Target: type II toxin-antitoxin system RelE/ParE family toxin from Micrococcales: MSALSWREHPAAREEYLDALAWYDDQEAGLGDRLGDDLDNGVDFIREWPDSAPLYRGRQRIPRLRRKGTDVFPYGIIYFVRDDEVIVVAYAHERRRPGYWRKRLKDL

Starting antibody Fv, with each chain numbered sequentially: VH: EVQLVESGGGLVQPGGSLRLSCAASGFDVDDYLIHWVRQAPGKGLEWVAYIRRDIDVTYYADSVKGRFTISADTSKNTAYLQMNSLRAEDTAVYYCAREPIEEYGYNAYFDYWGQGTLVTVSS VL: DIQMTQSPSSLSASVGDRVTITCRASQSIGNLLAWYQQKPGKAPKLLIYSASTLASGVPSRFSGSRSGTDFTLTISSLQPEDFATYYCQQYDVYRSITFGQGTKVEIK

Folding the sequences together gives this model.
């Protein structure tokens, strides 16, 4: 009954931090709220790694899933390997489909 | 070359149903967000719904939530608005509209609009 | 929910006049505001996005600006073809999209 370990691609970490900064620039405190929404999403994935829908795009290997955030327009793109959650992207809903695909080569 | 053409409007009684179509050309509906925006006669614009099909995301205005369903068919490059339990206040010209691709995705605005199709809900 | 208060609801002006239309957001929306022009029987046409960026093909007499939660569309020298209804449109940072109620510009 333990959550899986996890890690994230360096570019996903970078976009996480950039997104929090952008939202704080719109209204102070929004970045923290986005961070909570994303962190809660990761926590959910770590406990229930197979419950999120499969990503339906053209990328077939690895088997990717997307967990949508509760409040903000984001999805967490991830897969599981060797009982570890690997976060590929924190993707805004309006970004170009599959923009994170090249990150898979580093993982 | 980008074009959106709405169809399927008409006269319908309260409680009835209607399906609107938005045929796209010059771009792939799978790659963009498609919106429906309506305008009651003599009134302003009201956003209705959007779809991002490749990730199965849909969103609805509170005024239509539970009654309207937005969908898309990639083989026909067409978006749809299924309208059920129609009310008199749903009477409007219905436009479909497209967002441009944004590098970071933070903004939403509509660069291409269809001509609109009139829906009249009247007994 | 964010409310957009657009003013005035209508105005009359002469060709050559400087015309100003205002939208006020009920909370901060950053620069996430667009302006549209709509002529009778036609679909809206995008004029300005991101508060101040002129859309392709839009004449330079149109401009947009922001001061806090107040947004302004300015037509520096009104032309006969500018007779129309103008709408602002916001996108909140969550997902909602709201239009102002519109401003009808009539030529005296």
């Amino acid at each position: 009954m333990s959550a899986l370990s996890w890690r994230e691609h360096p570019a996903a970490r970078e976009e996480y931090l950039d997104a929090l900064a952008w939202y704080d620039d719109q209204e102070a405190g929004l970045g923290d709220r986005l961070g909570d929404d994303l962190d809660n999403g990761v926590d959910f994935i770590r406990e229930w790694p197979d419950s999120a829908p499969l990503y339906r795009g053209r990328q077939r290997i690895p088997r990717l899933r997307r967990k949508g955030t509760d409040v903000f327009p984001y999805g967490i793109i991830y897969f599981v390997r060797d009982d570890e959650v690997i976060v590929v992207a924190y993707a805004h809903e309006r970004r170009r489909p599959g923009y994170w695909r090249k990150r898979l080569k580093d993982l | 070359e980008v074009q959106l053409v709405e169809s399927g409007g008409g006269l319908v009684q309260p409680g009835g149903s209607l399906r609107l179509s938005c045929a796209a050309s010059g771009f792939d509906v799978d790659d963009y967000l498609i919106h429906w925006v309506r305008q009651a006669p003599g009134k302003g614009l009201e956003w209705v719904a959007y779809i991002r099909r490749d990730i199965d995301v849909t969103y609805y205005a509170d005024s239509v939530k539970g009654r309207f369903t937005i969908s898309a068919d990639t083989s026909k490059n067409t978006a749809y608005l299924q309208m059920n339990s129609l009310r008199a206040e749903d009477t409007a010209v219905y436009y479909c509209a497209r967002e441009p691709i944004e590098e970071y995705g933070y903004n939403a605005y509509f660069d291409y609009w269809g001509q609109g199709t009139l829906v009249t809900v009247s007994s | 929910d964010i409310q957009m208060t657009q003013s005035p609801s209508s105005l009359s002006a002469s060709v050559g006049d400087r015309v100003t239309i205002t939208c006020r957001a009920s909370q901060s929306i950053g620069n996430l505001l667009a302006w549209y022009q709509q002529k009778p029987g036609k679909a809206p046409k995008l004029l300005i996005y991101s508060a101040s960026t002129l859309a392709s093909g839009v004449p330079s007499r149109f401009s947009g600006s922001r001061s806090g939660t107040d947004f302004t569309l300015t037509i520096s020298s009104l032309q006969p073809e500018d007779f129309a209804t103008y709408y602002c449109q916001q996108y909140d940072v969550y997902r909602s999209i709201t239009f102002g109620q519109g401003t009808k510009v009539e030529i005296k």

All structures and binding effects described here are computed and would need to be confirmed by experiment.

## Round 1: Light R95

Light R95Y, in CDR-L3, is predicted to weaken binding greatly. The arginine forms a salt bridge with target E93, hydrogen bonds to the backbone of target V71 and F72, and rests against target P73. The variant has no reliable modelled pose, plausibly because tyrosine cannot replace the positive charge. The starting design remains the template for further mutations.

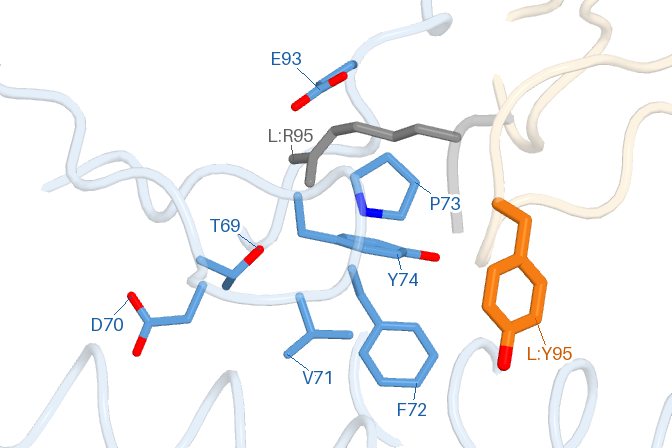
Light R95Y is overlaid on the earlier pose near target V71, F72, P73 and E93, with the old side chain gray, the new one orange and target residues blue. The close-ups each come from a single predicted structure, whose polar contacts are dashed; only those that persist from model to model count as bonds in the text.

## Round 2: Heavy R52, I101 and A108

Predicted binding is weaker with heavy R52M/I101N/A108E, and the template stands. Heavy R52, in CDR-H2, hydrogen bonds to the backbone of target E93 and R95, which a methionine side chain cannot do. In CDR-H3, heavy I101 and A108 lie against target R96 and R94, respectively. The variant's placement is uncertain, and any of these mutations could be responsible.

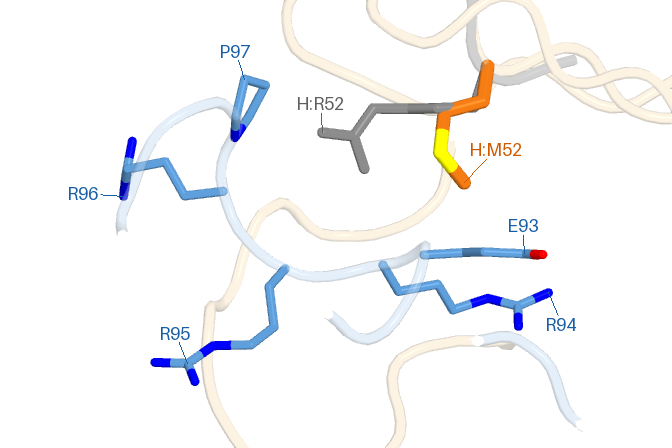
Heavy R52M is overlaid on the earlier pose beside target E93, R95 and P97.

## Round 3: Heavy H35 and R52, light I97

Heavy H35Y/R52L with light I97L is predicted to diminish binding sharply and is dropped. Heavy H35 (CDR-H1) and light I97 (CDR-L3) only graze target R94. No dependable pose emerges. Leucine, like methionine, lacks the hydrogen bond donors of heavy R52, a shared loss that suggests a cause without isolating it.

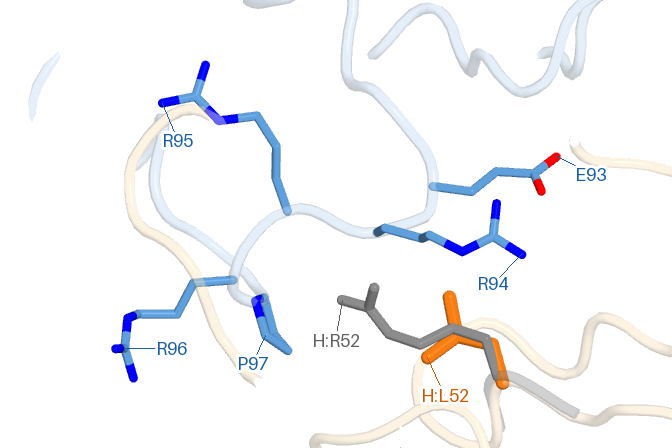
Heavy R52L is superimposed on the earlier pose near target E93, R95 and P97.

## Round 4: Heavy I55

With heavy I55E, predicted binding is much weaker, so isoleucine stays. This CDR-H2 residue nestles against target Y55 and R66. Glutamate might seem a good partner for the arginine, but the variant cannot be placed with confidence. The site probably favors a nonpolar surface over a charge.

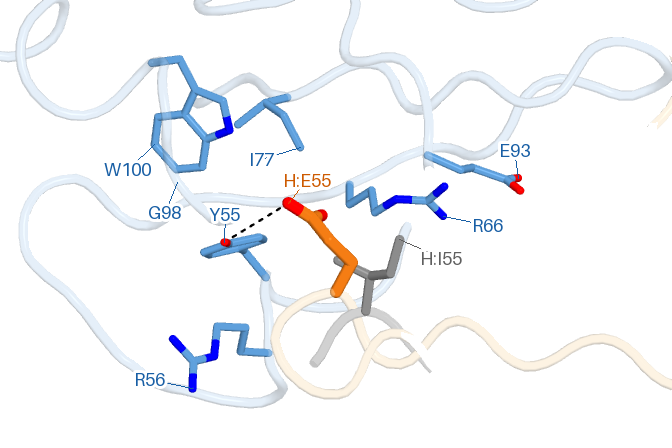
Heavy I55E is shown with target Y55, R56, R66 and E93.

## Round 5: Heavy Y104, light N31 and R95

Heavy Y104F with light N31W/R95Y is predicted to weaken binding severely and is set aside. Heavy Y104 (CDR-H3) brushes target H92 and R95, while light N31 (CDR-L1) brushes target Q26. The pose is again unreliable. Light R95Y alone does comparable harm, so little can be learned about its companions.

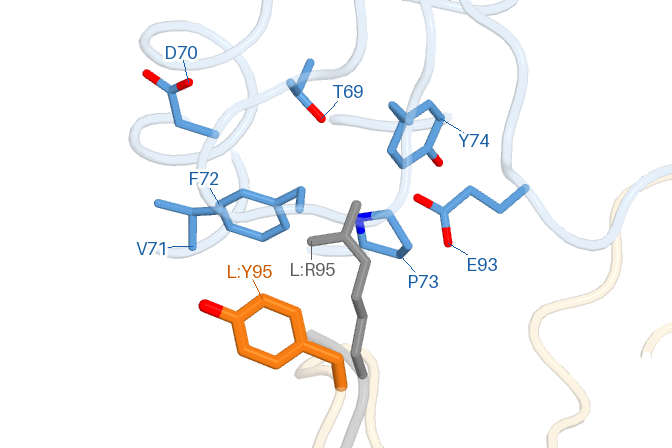
Light R95Y is laid onto the earlier pose near target V71, F72, P73 and E93.

## Round 6: Heavy P100

Heavy P100A is predicted to strengthen binding and enters the template. Neither residue at this CDR-H3 position makes lasting contact with the target. Elsewhere, heavy D28 gains a salt bridge to target R58, and heavy D54 a backbone hydrogen bond to target R56. Light S28 and V93 lose contact with target Q26 and L30, respectively. Removing proline's backbone constraint may let the Fv settle differently.

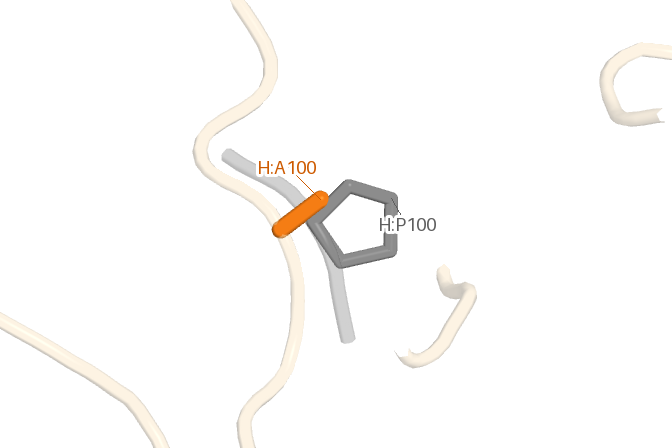
Heavy P100A is shown with no target residue close enough to draw.

## Round 7: Heavy I101 and N107, light R95

Predicted binding is far weaker for heavy I101E/N107Y with light R95F, leaving the template unchanged. In CDR-H3, heavy I101 leans on target R96 and heavy N107 scarcely reaches target R94. The variant has no trustworthy pose. Phenylalanine, like tyrosine, cannot form the salt bridge from light R95 to target E93, although the heavy mutations may also contribute.

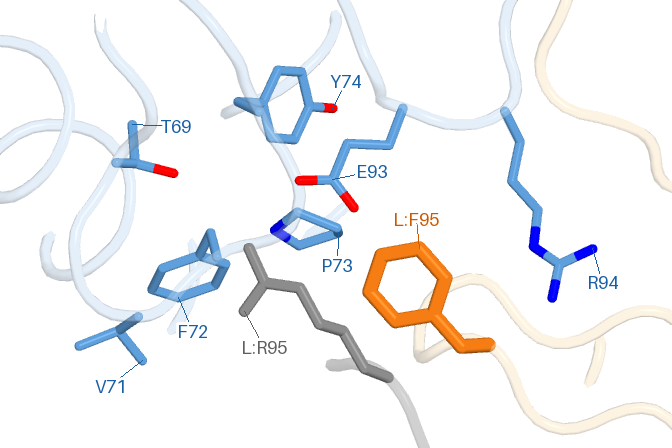
Light R95F appears beside target V71, F72, P73 and E93.

## Round 8: Heavy E102

Heavy E102D is predicted to diminish binding greatly and is not kept. This CDR-H3 glutamate only skims target R94, R95 and R96. Aspartate preserves the charge on a shorter side chain, yet the pose becomes uncertain. The contacts do not explain so large an effect.

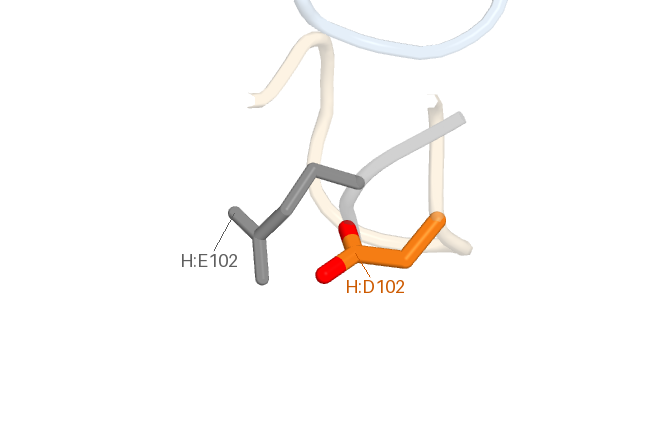
Heavy E102D is overlaid on the earlier pose, with no target residue near enough to draw.

## Round 9: Heavy I101

Heavy I101V gives much weaker predicted binding, and the template holds. The smaller valine still touches target R96, but heavy D54 loses its backbone hydrogen bond to target R56, and light Y94 its hydrogen bond to target R33. A small change in CDR-H3 may thus shift the fit at distant sites.

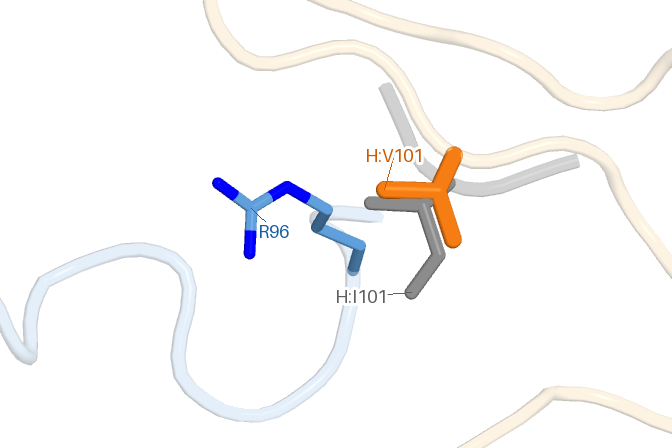
Heavy I101V is shown beside target R96, with the old binder laid onto the new pose.

## Round 10: Light Y94

Light Y94D is predicted to weaken binding, so tyrosine is retained. This CDR-L3 residue hydrogen bonds to target R33 and covers target V71 and F72, whereas aspartate makes no persistent contact. Hydrogen bonds to target Y23, V71 and E93 also disappear, despite new CDR-H2 contacts with target Y55 and R56. A short, charged side chain seems ill suited to this hydrophobic patch.

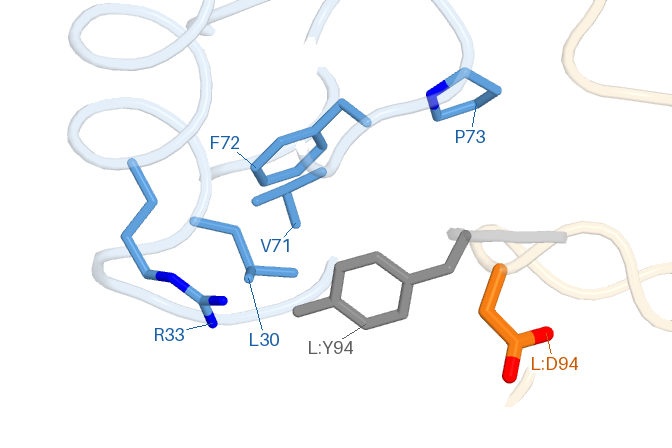
Light Y94D is shown with target R33, V71 and F72.

## Round 11: Heavy D54 and I55, light V93

Heavy D54G/I55L with light V93A is predicted to diminish binding substantially and is discarded. In CDR-H2, heavy D54 hydrogen bonds to target Y55 and R56, and heavy I55 fits against target Y55 and R66. Light V93, in CDR-L3, meets the target helix at W22, Y23 and Q26. No convincing pose results. Trimming or reshaping side chains at both patches may cost too much contact, but their shares cannot be separated.

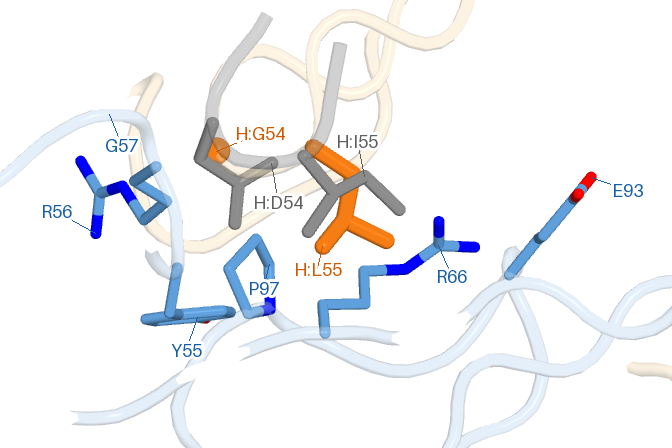
Heavy D54G/I55L is shown near target Y55, R56, R66 and P97.

## Round 12: Heavy R53

Predicted binding is stronger with heavy R53G, which joins the template. The CDR-H2 arginine sits close to target R56, another positive charge, while glycine makes no sustained contact. Relief of that repulsion probably outweighs the contacts with target R56 lost by heavy D56 and the backbone of heavy D54.

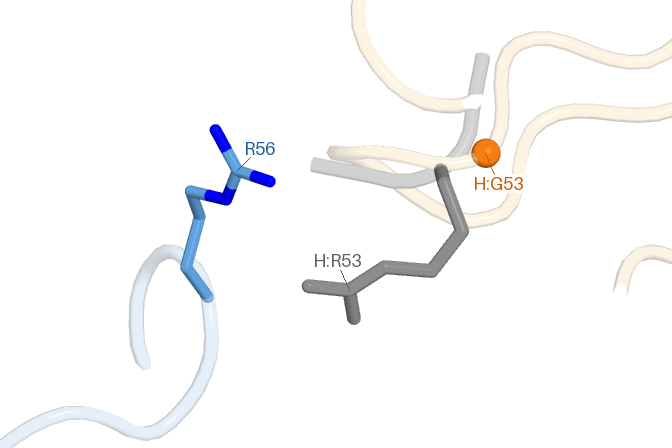
Heavy R53G is shown next to target R56.

## Round 13: Heavy I101, E102 and Y104

Heavy I101H/E102D/Y104H is predicted to boost binding, and this CDR-H3 set is carried forward. Heavy H101 keeps the packing against target R96 and adds a hydrogen bond to it. Heavy D102 and H104 remain peripheral, and heavy Y106 loses contact with target Y23. The new bond is a plausible benefit, but no mutation can be credited individually. Heavy E102D, harmful alone in round 8, is accommodated here, so its effect appears to depend on context.

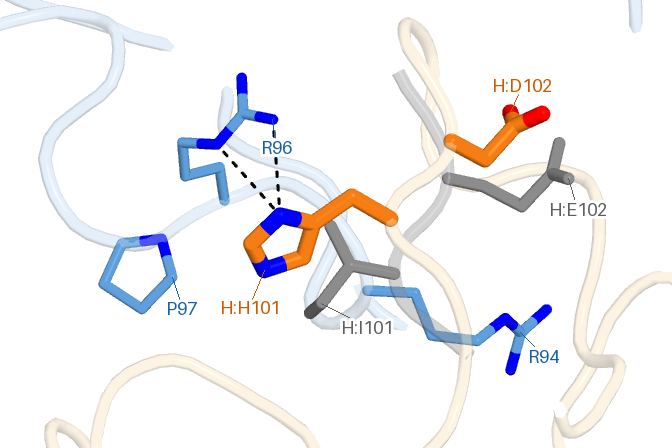
Heavy I101H/E102D is shown with target R94, R96 and P97.

## Round 14: Heavy D28

Heavy D28T leaves predicted binding essentially unchanged and is not adopted. In the current template this CDR-H1 aspartate no longer holds a steady target contact, and threonine makes none either. A new salt bridge between heavy D56 and target R56 brings no evident advantage.

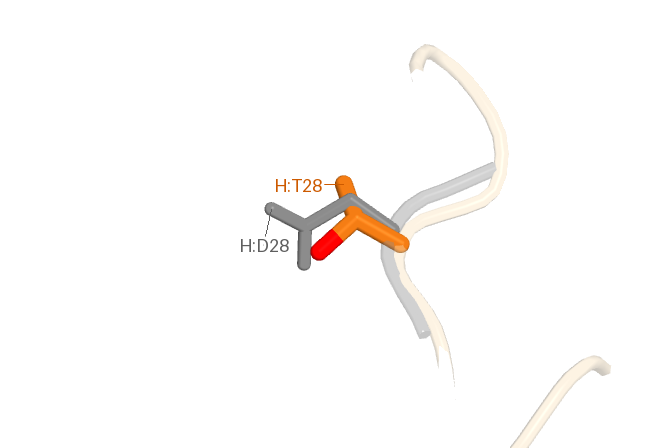
Heavy D28T is shown with no target residue within drawing range.

## Round 15: Heavy G105

Heavy G105Q is predicted to weaken binding greatly, so glycine stays. This CDR-H3 residue hydrogen bonds through its backbone to target H92 and R94. Glutamine keeps the bond to target H92, adds one to target Y74 and packs against target H92 and R95, but loses the bond to target R94. The added contacts do not compensate, perhaps because the loop needs glycine's small size or backbone freedom.

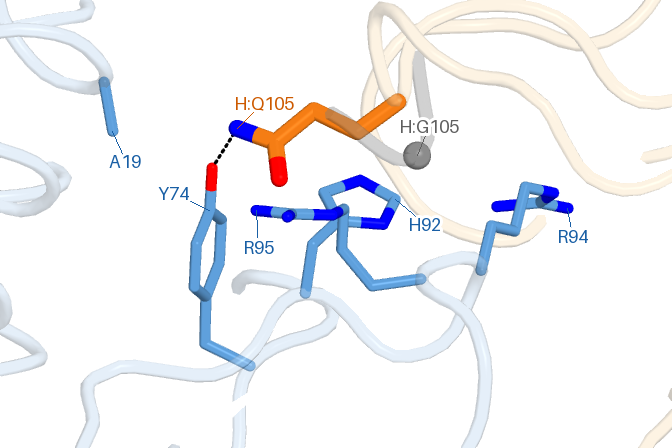
Heavy G105Q is shown among target Y74, H92, R94 and R95.

## Round 16: Heavy D54 and I55, light Y94

Predicted binding is weaker with heavy D54E/I55V and light Y94F, and the template is retained. Heavy E54 and V55 largely preserve the contacts around target Y55, R66 and P97, and heavy Y50 and R52 gain contacts with target E93. Light F94 still covers target V71 and F72 but lacks the hydroxyl that bonds to target R33. That loss may matter, though the heavy mutations could share responsibility.

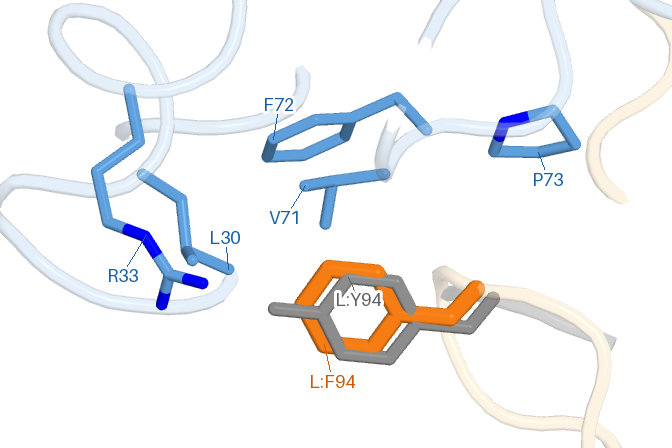
Light Y94F is shown beside target R33, V71 and F72.

## Round 17: Heavy D56

Heavy D56S makes no appreciable difference to predicted binding and is not carried forward. Neither aspartate nor serine at this CDR-H2 position engages the target consistently, which fits the neutral result.

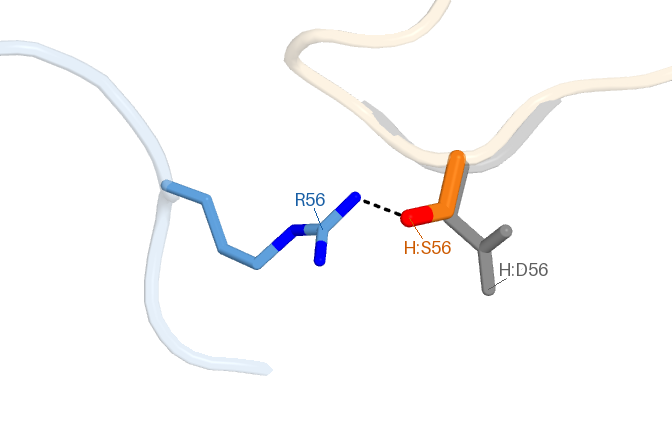
Heavy D56S is shown near target R56.

## What the predictions favor

The best design is the template from round 13, carrying heavy R53G/P100A/I101H/E102D/Y104H. Its modelled interface is confident, and its predicted binding is much stronger than that of the starting design.

Final sequence: VH: EVQLVESGGGLVQPGGSLRLSCAASGFDVDDYLIHWVRQAPGKGLEWVAYIRGDIDVTYYADSVKGRFTISADTSKNTAYLQMNSLRAEDTAVYYCAREAHDEHGYNAYFDYWGQGTLVTVSS VL: DIQMTQSPSSLSASVGDRVTITCRASQSIGNLLAWYQQKPGKAPKLLIYSASTLASGVPSRFSGSRSGTDFTLTISSLQPEDFATYYCQQYDVYRSITFGQGTKVEIK

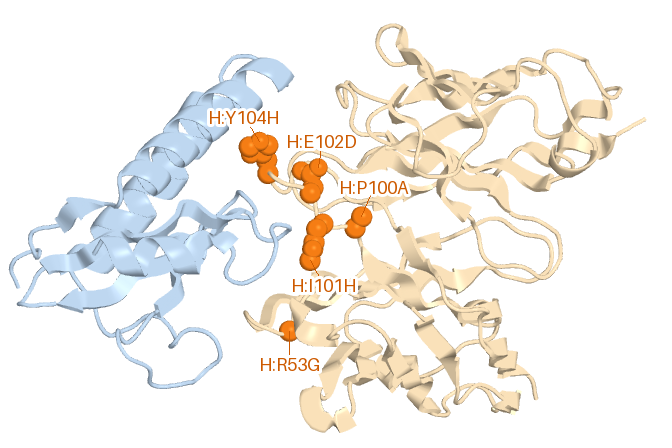
The final complex shows the target in pale blue and the binder in pale orange, with side chains that differ from the start as orange spheres.

The predictions favor a binder that grips the target from H92 to P97 with charge pairs and backbone hydrogen bonds. Light R95 pairs with target E93, heavy E99 pairs with target R94, and heavy R52 bonds to the target backbone. Glycine suits heavy position 105, while histidine at heavy 101, tested only in combination, offers target R96 both packing and a hydrogen bond.

Around this core, the models favor nonpolar heavy I55 against target Y55 and R66, and tyrosine at light 94 to cover target V71 and F72 while reaching target R33. Heavy Y106 and light L32 and V93 supply hydrophobic contact with the target helix around W22. Near target R56, the final design has acidic heavy D30 and D54, and no positive charge at heavy 53.

The changes to avoid are an aromatic residue at light 95, acidic residues at heavy 55 or light 94, a bulky side chain at heavy 105 and, less certainly, a nonpolar residue at heavy 52. Even conservative mutations in CDR-H3 can greatly weaken predicted binding, so each needs judging alongside its neighbors.